# Minibinder variants against an RraB domain protein

The target is Regulator of ribonuclease activity B (RraB) domain-containing protein, from Pseudomonadota.

Target sequence: MITKEQLVDMFAQIRDNTDWDLDGPMVWGYFFTDVSPEKLRETAPLLEAKGYRVIDVFLADKEEVGDPDLWWLHVEKEEVHTPDSLDARNSELYAFAQERQLGAYDGMDVGPLVE

Starting binder sequence: RLKRPYERLRIRREELPGKGGLPPVTVTEMVFQLLDEERAIITVTIEYTAVQGGELLASAVVILVFPADADEEEIEAAIREARKEFKELVRALQ

Co-folded model of the target and the binder:
Amino acid sequence: MITKEQLVDMFAQIRDNTDWDLDGPMVWGYFFTDVSPEKLRETAPLLEAKGYRVIDVFLADKEEVGDPDLWWLHVEKEEVHTPDSLDARNSELYAFAQERQLGAYDGMDVGPLVE
Amino acid sequence: RLKRPYERLRIRREELPGKGGLPPVTVTEMVFQLLDEERAIITVTIEYTAVQGGELLASAVVILVFPADADEEEIEAAIREARKEFKELVRALQ
């Protein structure tokens, strides 16, 4: 799991290097992986029902020839986070992935609101 | 697929199998992608850490610079190559 210390560092780096309004709403992205694109597509409506916007289900580009296929489900939510609330969100999404028997919940990102 | 903003911070975690019965290695990748409008460039700073059995095995910082009009696929390909190289280092250190 991504540690809370890593999240604290993430917030510090954003504050030090951007003019983003990090204390307000931001675009937070969340990423799930699985070998089955159909499983991810079936999961997407469940996340929409929880208020996430589904962005894409896509095949990961391979790092090496011969790597097995791995698919990503990308969802977004416009919301406010602190390191504590993001840590709680990661725990929630990790548990969701286990309940849905997805391969993993292994990533998130953040960017400023887009007009 | 929707176009992503140029400016984002992304954290990705991956678990690699340990060599020869060693514990798994957790690799964390933090990608900080910023647009510098004055210089017309995109700066991508990537921080890697690899932890095995609770101890730091390796870390690296990679800084990539692209023209502001660079294709997102080119940027992602460069990040993917950096990740491959870091993972090769991790395998060699075990």
């Amino acid at each position: 799991m991504i540690t809370k210390e890593q999240l604290v560092d993430m917030f510090a780096q954003i504050r030090d290097n951007t003019d983003w309004d990090l204390d307000g709403p931001m675009v937070w992205g969340y990423f799930f992986t699985d070998v089955s694109p159909e499983k991810l597509r079936e999961t997407a409506p469940l996340l929409e029902a929880k208020g996430y916007r589904v962005i894409d289900v896509f095949l990961a580009d391979k790092e090496e020839v011969g790597d097995p296929d791995l698919w990503w489900l990308h969802v977004e939510k416009e919301e406010v986070h602190t390191p504590d609330s993001l840590d709680a969100r990661n725990s929630e999404l990790y548990a969701f992935a286990q309940e849905r028997q997805l391969g993993a919940y292994d990533g998130m990102d953040v960017g400023p609101l887009v007009e | 697929r929707l176009k992503r903003p140029y400016e984002r911070l992304r954290i990705r975690r991956e678990e690699l199998p340990g060599k020869g019965g060693l514990p798994p290695v957790t690799v964390t990748e933090m990608v900080f992608q910023l647009l510098d409008e004055e210089r017309a460039i995109i700066t991508v700073t990537i921080e890697y850490t690899a932890v095995q059995g609770g101890e730091l095995l390796a870390s690296a910082v990679v800084i990539l610079v692209f023209p502001a009009d660079a294709d997102e696929e080119e940027i992602e390909a460069a990040i993917r190559e950096a990740r491959k190289e870091f993972k090769e280092l991790v395998r060699a250190l075990q």

All structures and binding effects described here are computed, not measured.

## Variant 1

Consider arginine in place of binder Leu2, tyrosine in place of Arg8 and methionine in place of Leu34. Predicted affinity is about unchanged, so the start remains the current lead.

On the binder's first strand, position 8 trades a salt bridge with target Asp109 for glancing contact with target Trp20 and Val110. Met34, on the second strand, settles against target Thr18, while loop residue Arg2 finds no lasting partner. The bridge may be dispensable, or its loss offset.

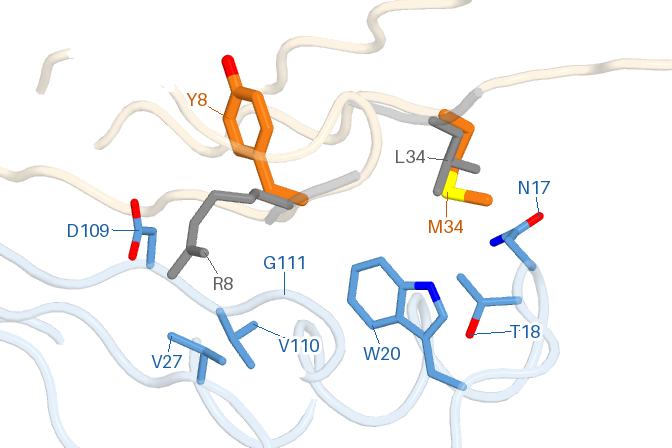
Tyrosine in place of Arg8 and methionine in place of Leu34 (old side chains gray, new orange), with target Thr18, Trp20 and Asp109 (blue). The close-ups each come from a single predicted structure, whose polar contacts are dashed; a bond that most other predictions lack is treated as absent in the text.

## Variant 2

The mutant with lysine in place of both Arg8 and Arg12 and tyrosine in place of Phe32 is predicted to bind less avidly than the current lead.

Second-strand Phe32 lies across target helix residues Gln13, Ile14 and Asn17 and the adjoining Thr18. Tyr32 keeps only target Gln13, perhaps because its hydroxyl fits poorly there. Lys12 still meets target Trp72, but Lys8 loses the bridge to target Asp109, so the cause is not isolated.

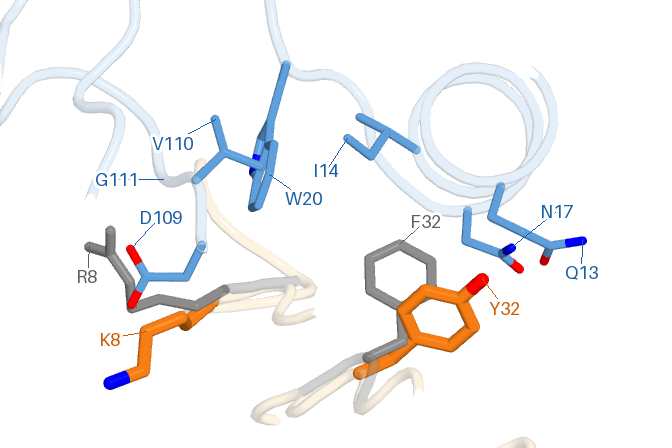
Tyrosine in place of Phe32 and lysine in place of Arg8, with target Gln13, Ile14 and Asp109.

## Variant 3

With methionine in place of Leu34, threonine in place of Lys84 and lysine in place of Arg91, predicted affinity moves sharply downward.

No reliable complex emerges. In the lead's helix, Lys84 rests against target Glu64 and Arg91 has no steady partner. Since Met34 was tolerated in variant 1, losing a positive charge beside the target's acidic loop is a plausible cause.

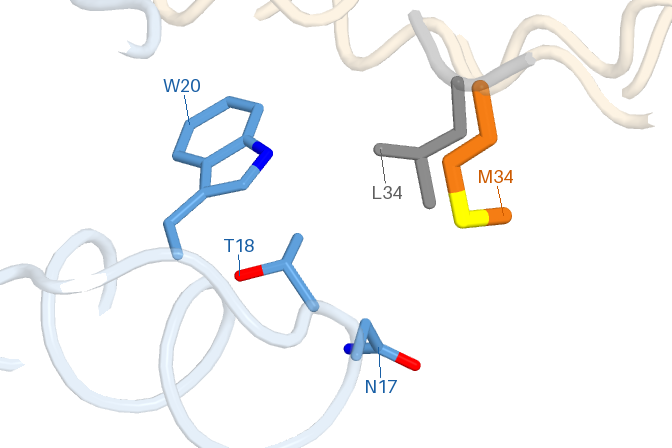
Methionine in place of Leu34, overlaid on the earlier pose, with target Asn17, Thr18 and Trp20.

## Variant 4

When serine in place of Arg1 and tyrosine in place of Leu9 are introduced, predicted binding improves. This variant becomes the current lead.

First-strand Tyr9 keeps leucine's packing against target Met10 and Ile14 and its backbone hydrogen bond to target Val110, and also reaches target Gln13. Ser1 gives up a salt bridge to target Asp56. Binder Leu34 gains contact with target Thr18, while binder Thr28, Met30 and Glu47 lose contacts along the target helix. The broader ring may cover that helix well enough to outweigh these losses, though neither mutation is tested alone.

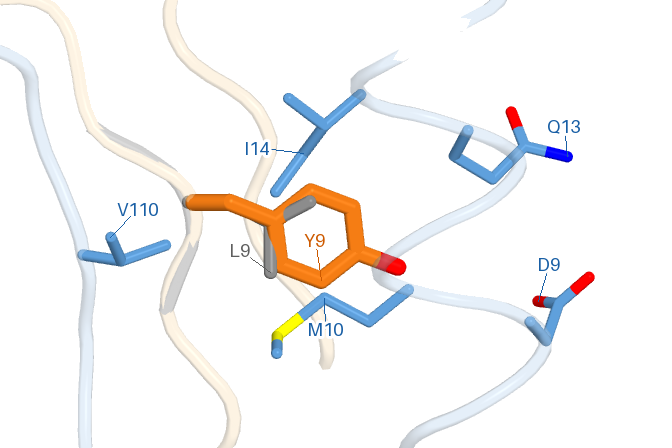
Tyrosine in place of Leu9, with target Met10, Gln13, Ile14 and Val110.

## Variant 5

Following the introduction of phenylalanine in place of Arg8 and leucine in place of Arg12, predicted binding is greatly reduced.

The binder cannot be placed with confidence. In the lead, Arg8 pairs with target Asp109 and Arg12 lies against target Trp72. An aromatic at position 8 was tolerated earlier, so suspicion falls on Leu12, which lacks arginine's reach and charge.

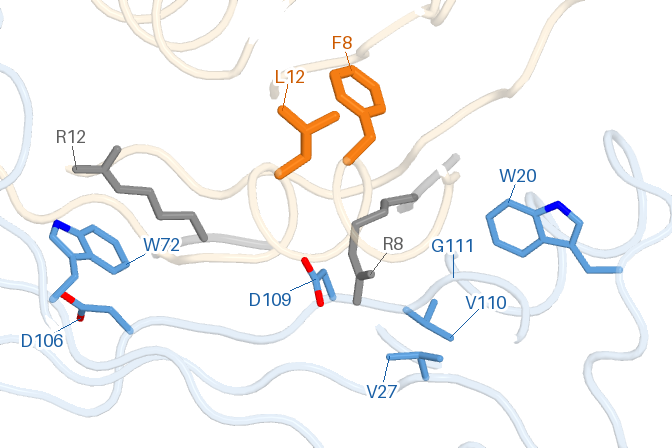
Phenylalanine in place of Arg8 and leucine in place of Arg12, overlaid on the earlier pose, with target Trp72 and Asp109.

## Variant 6

Consider lysine in place of both Tyr9 and Ile11. Relative to the current lead, predicted affinity is greatly lowered.

No dependable binding mode is found. In the lead, Ile11 nestles among target Ile2, Met10 and Met108, and Tyr9 covers the neighboring helix surface. Burying charges in this largely hydrophobic patch probably costs too much.

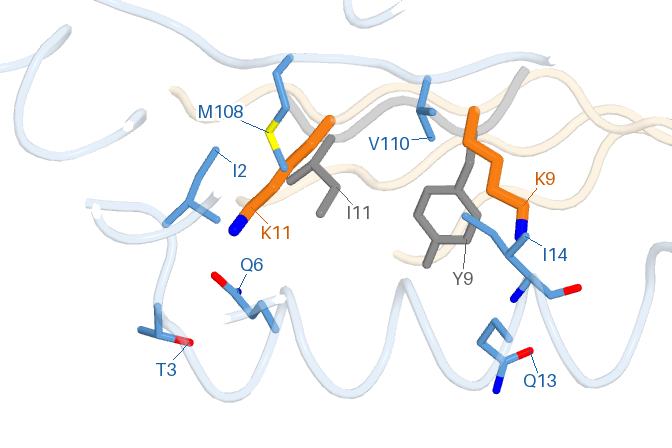
Lysine in place of Tyr9 and Ile11, overlaid on the earlier pose, with target Ile2, Ile14 and Met108.

## Variant 7

The mutant with alanine in place of Tyr6, tyrosine in place of Phe32 and lysine in place of Arg80 is expected to bind far less avidly than the current lead.

Loop residue Ala6 loses target Val114. In the binder helix, Lys80 keeps the salt bridge to target Asp61 but not arginine's packing. Tyr32 again retains only target Gln13, adding to the suspicion that its hydroxyl is unwelcome. New contacts from binder Arg4 and Tyr9 apparently cannot compensate.

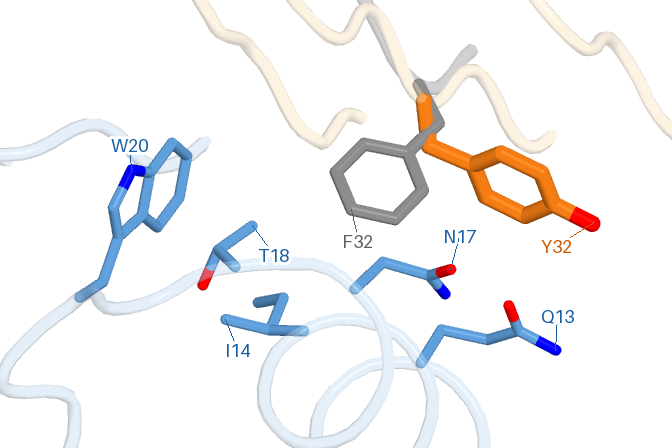
Tyrosine in place of Phe32, with target Gln13, Ile14, Asn17 and Thr18.

## Variant 8

With glutamine in place of Ile11 and arginine in place of Leu34, computed affinity moves steeply downward.

The modelled complex is too uncertain to read. Both mutations replace nonpolar packing residues with polar ones. Glutamine likely suits target Ile2, Met10 and Met108 poorly, although arginine beside target Thr18 may also contribute.

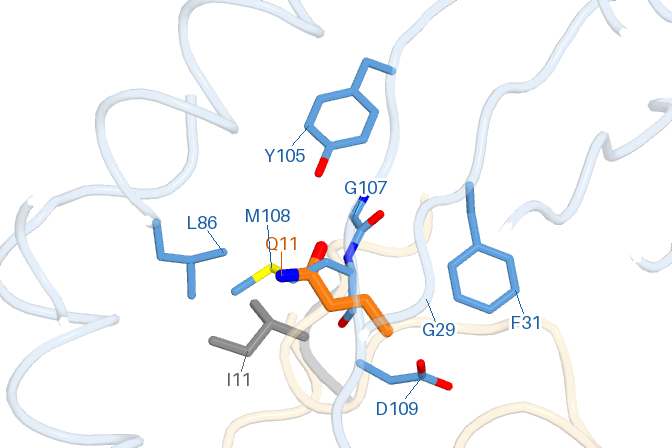
Glutamine in place of Ile11, overlaid on the earlier pose, with target Gly107, Met108 and Asp109.

## Variant 9

When isoleucine in place of Glu7 and lysine in place of Arg83 enter the current lead, predicted binding declines sharply.

In the binder loop, Ile7 touches target Thr18 and Trp20 but cannot reproduce glutamate's hydrogen bond to that tryptophan. Lys83 preserves the salt bridge to target Glu63. Binder Tyr9 loses its backbone bond, and binder Arg10 and Ile11 lose packing, suggesting that Glu7 helps seat the first strand.

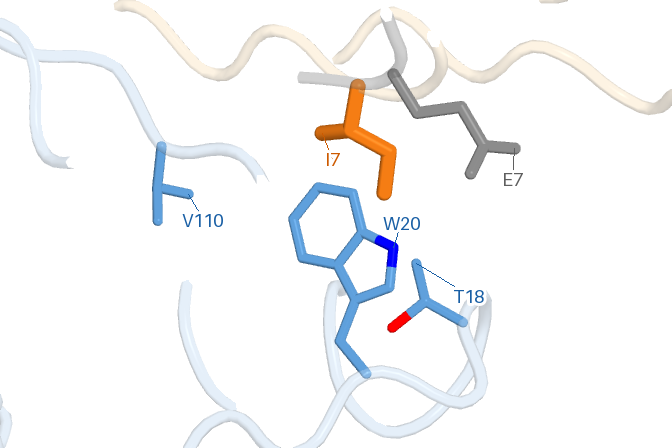
Isoleucine in place of Glu7, with target Thr18, Trp20 and Val110.

## Variant 10

Following the introduction of lysine in place of Arg13 and tyrosine in place of Arg83, modelled binding is much reduced.

Lys13 only grazes target Met1 and Ile2, where arginine packed, and Tyr83 forfeits the salt bridge to target Glu63. Binder Glu7 and Leu34 also lose packing. Removing a charge that faces the acidic loop may loosen the wider interface, but the mutations' effects cannot be separated.

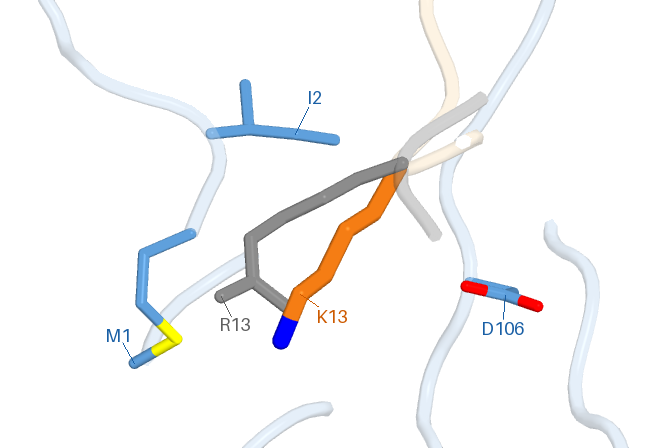
Lysine in place of Arg13, with target Met1, Ile2 and Asp106.

## Variant 11

Consider phenylalanine in place of Tyr9, tyrosine in place of Arg10 and methionine in place of Arg13. Predicted affinity falls far below that of the current lead.

Phe9 no longer reaches target Gln13, Tyr10 meets target Asp109 without a complementary charge, and Met13 exchanges target Ile2 for target Tyr94. The binder shifts, losing packing against target Thr18 and Trp20. Any of these mutations could be responsible.

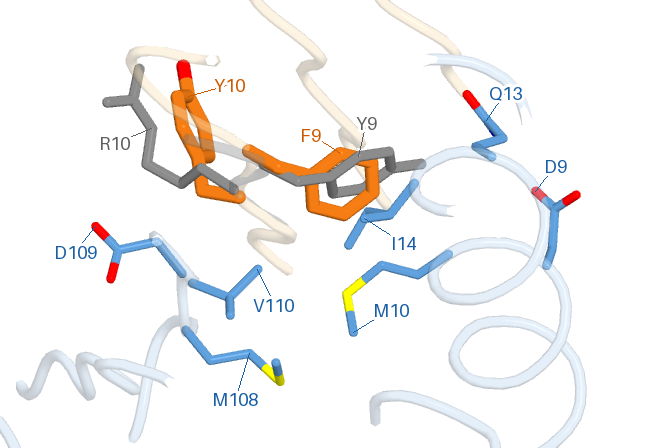
Phenylalanine in place of Tyr9 and tyrosine in place of Arg10, with target Met10, Gln13 and Asp109.

## Variant 12

The mutant with phenylalanine in place of Arg8 and serine in place of both Arg13 and Asp71 is predicted to bind more avidly than the current lead, and replaces it.

Ser13 lets go of target Met1, stays against target Ile2 and makes a backbone hydrogen bond to target Asp106, which also gains a salt bridge from binder Arg12. A smaller side chain may let this end of the strand settle. Phe8 loses the bridge to target Asp109 and only brushes target Trp20, Val110 and Gly111, while loop residue Ser71 makes no steady contact. No single mutation can be credited.

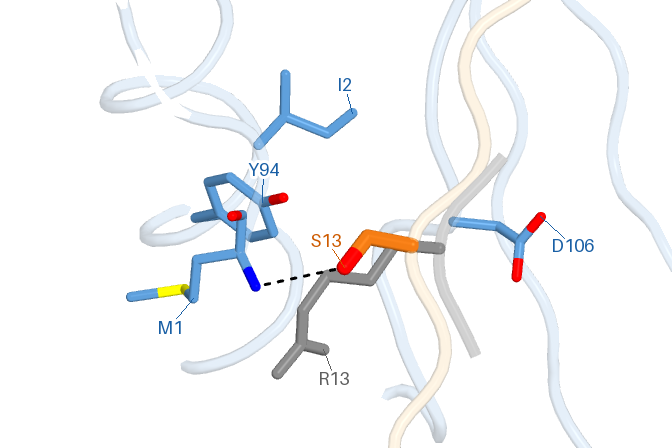
Serine in place of Arg13, with target Met1, Ile2 and Asp106.

## Variant 13

With histidine in place of Ile11, asparagine in place of Ser13 and glutamate in place of Lys84, predicted affinity drops steeply.

The more polar His11 keeps its backbone bond to target Met108 but trades target Met10 for target Gln6. Asn13 loses the backbone bond to target Asp106, and Glu84 brings a negative charge beside target Glu64. Each change is plausibly harmful, despite a new salt bridge between binder Arg10 and target Asp109.

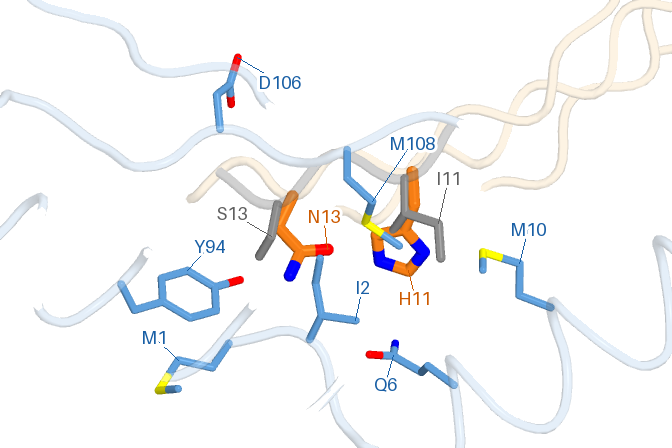
Histidine in place of Ile11 and asparagine in place of Ser13, with target Gln6, Met10 and Asp106.

## Variant 14

When valine in place of Ile11 and arginine in place of Ser13 are introduced, predicted binding declines.

Val11 still contacts target Ile2 and Met108 but appears too short for target Met10. Arg13 regains target Met1 and keeps the backbone bond, yet binder Arg12 loses its bridge to target Asp106. Either loss could explain the decline.

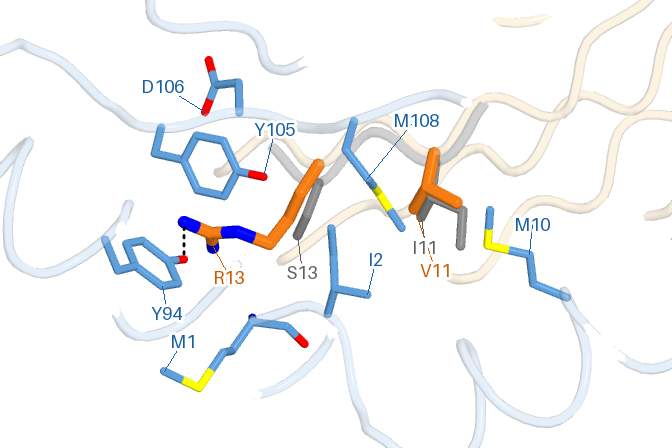
Valine in place of Ile11 and arginine in place of Ser13, with target Ile2, Met10 and Asp106.

## Variant 15

Following the introduction of phenylalanine in place of both Ser13 and Leu34, computed binding is greatly reduced.

Phe13 gives up target Ile2 and Asp106 and merely skims target Met1, while position 34 moves from target Thr18 to target Asn17. The binder repositions, Glu7 loses its hydrogen bond, and Ile11 loses its packing against target Met10 and Met108. Bulky rings at the edges may pry the center loose.

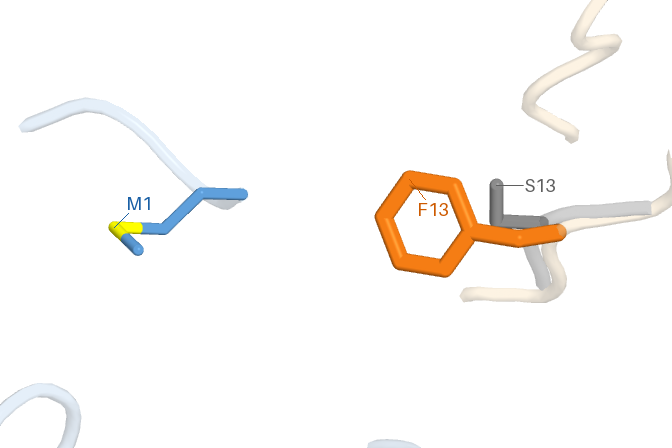
Phenylalanine in place of Ser13, with the old binder overlaid on the new pose and target Met1 drawn.

## Variant 16

Consider isoleucine in place of Pro5 and lysine in place of Glu88. Predicted affinity is neither clearly raised nor lowered, and the current lead stays.

Loop residue Ile5 loses proline's contact with target Val114. In the binder helix, Lys88 removes a like-charge pairing with target Glu64 but gains no partner. The effects may cancel, or both may be small.

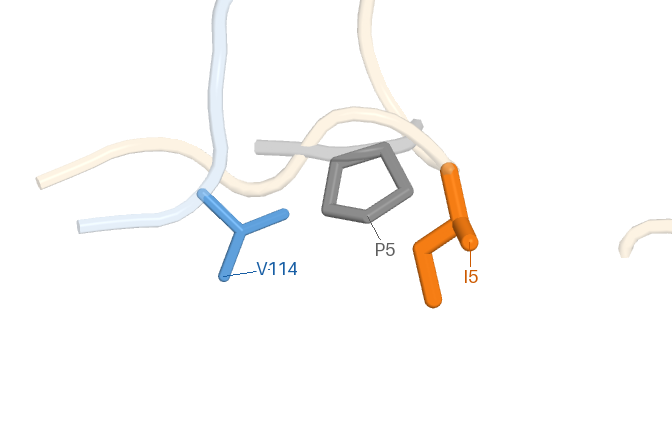
Isoleucine in place of Pro5, with target Val114.

## Variant 17

The mutant with tyrosine in place of Arg10, aspartate in place of Arg12 and leucine in place of Thr26 is expected to bind far less avidly than the current lead.

Asp12 loses both the packing against target Trp72 and the bridge to target Asp106, which it probably repels. Binder Ser13 also slips off target Ile2. Tyr10 adds contact with target Phe31 but removes a positive charge beside target Asp109, and Leu26 makes no lasting contact. The charge reversal is a likely contributor.

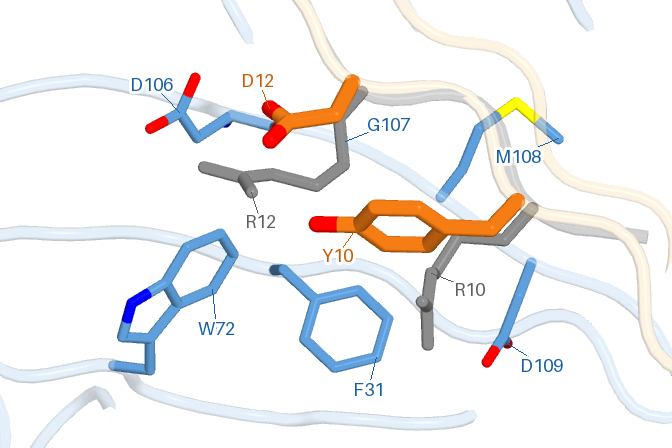
Tyrosine in place of Arg10 and aspartate in place of Arg12, with target Phe31, Trp72, Asp106 and Asp109.

## The final design

Variant 12 is the best overall and is predicted to bind far better than the start. It carries Ser1 and Tyr9 from variant 4, together with Phe8, Ser13 and Ser71.

Final binder sequence: SLKRPYEFYRIRSEELPGKGGLPPVTVTEMVFQLLDEERAIITVTIEYTAVQGGELLASAVVILVFPADASEEEIEAAIREARKEFKELVRALQ

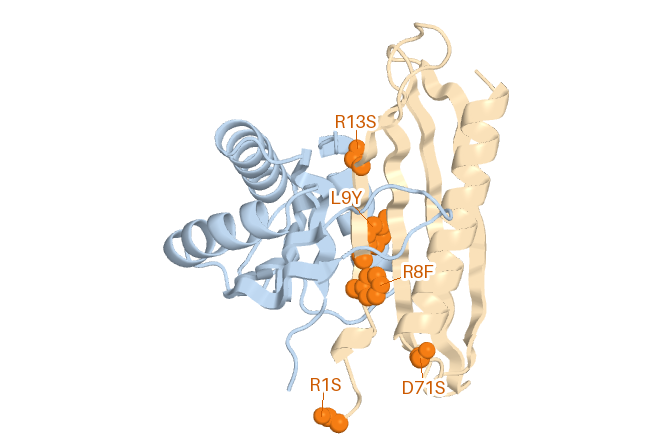
The final complex, with the target pale blue, the binder pale orange and side chains that differ from the start as orange spheres.

## What this target wants

The predictions favor a binder strand whose positions 9, 11 and 13 pair through the backbone with target Val110, Met108 and Asp106. Because mutations come in groups, side-chain preferences are inferences. Tyrosine at 9 and isoleucine at 11 cover the hydrophobic patch around target Met10, while a small serine at 13 accompanies an Arg12 that reaches target Trp72 and Asp106. Position 8 can do without its salt bridge.

Around this strand, the favored binder keeps Glu7 hydrogen-bonded to target Trp20, Arg10 beside target Asp109, Phe32 across the target helix and Leu34 against target Thr18. Its own helix presents positive Arg80, Arg83, Lys84 and Lys87 to the target's acidic Asp61, Glu63 and Glu64.

The predictions disfavor variants with lysine at binder position 9, polar or shorter residues at 11, no positive charge at 12, tyrosine at 32, phenylalanines at 13 and 34, or less positive charge facing the acidic loop.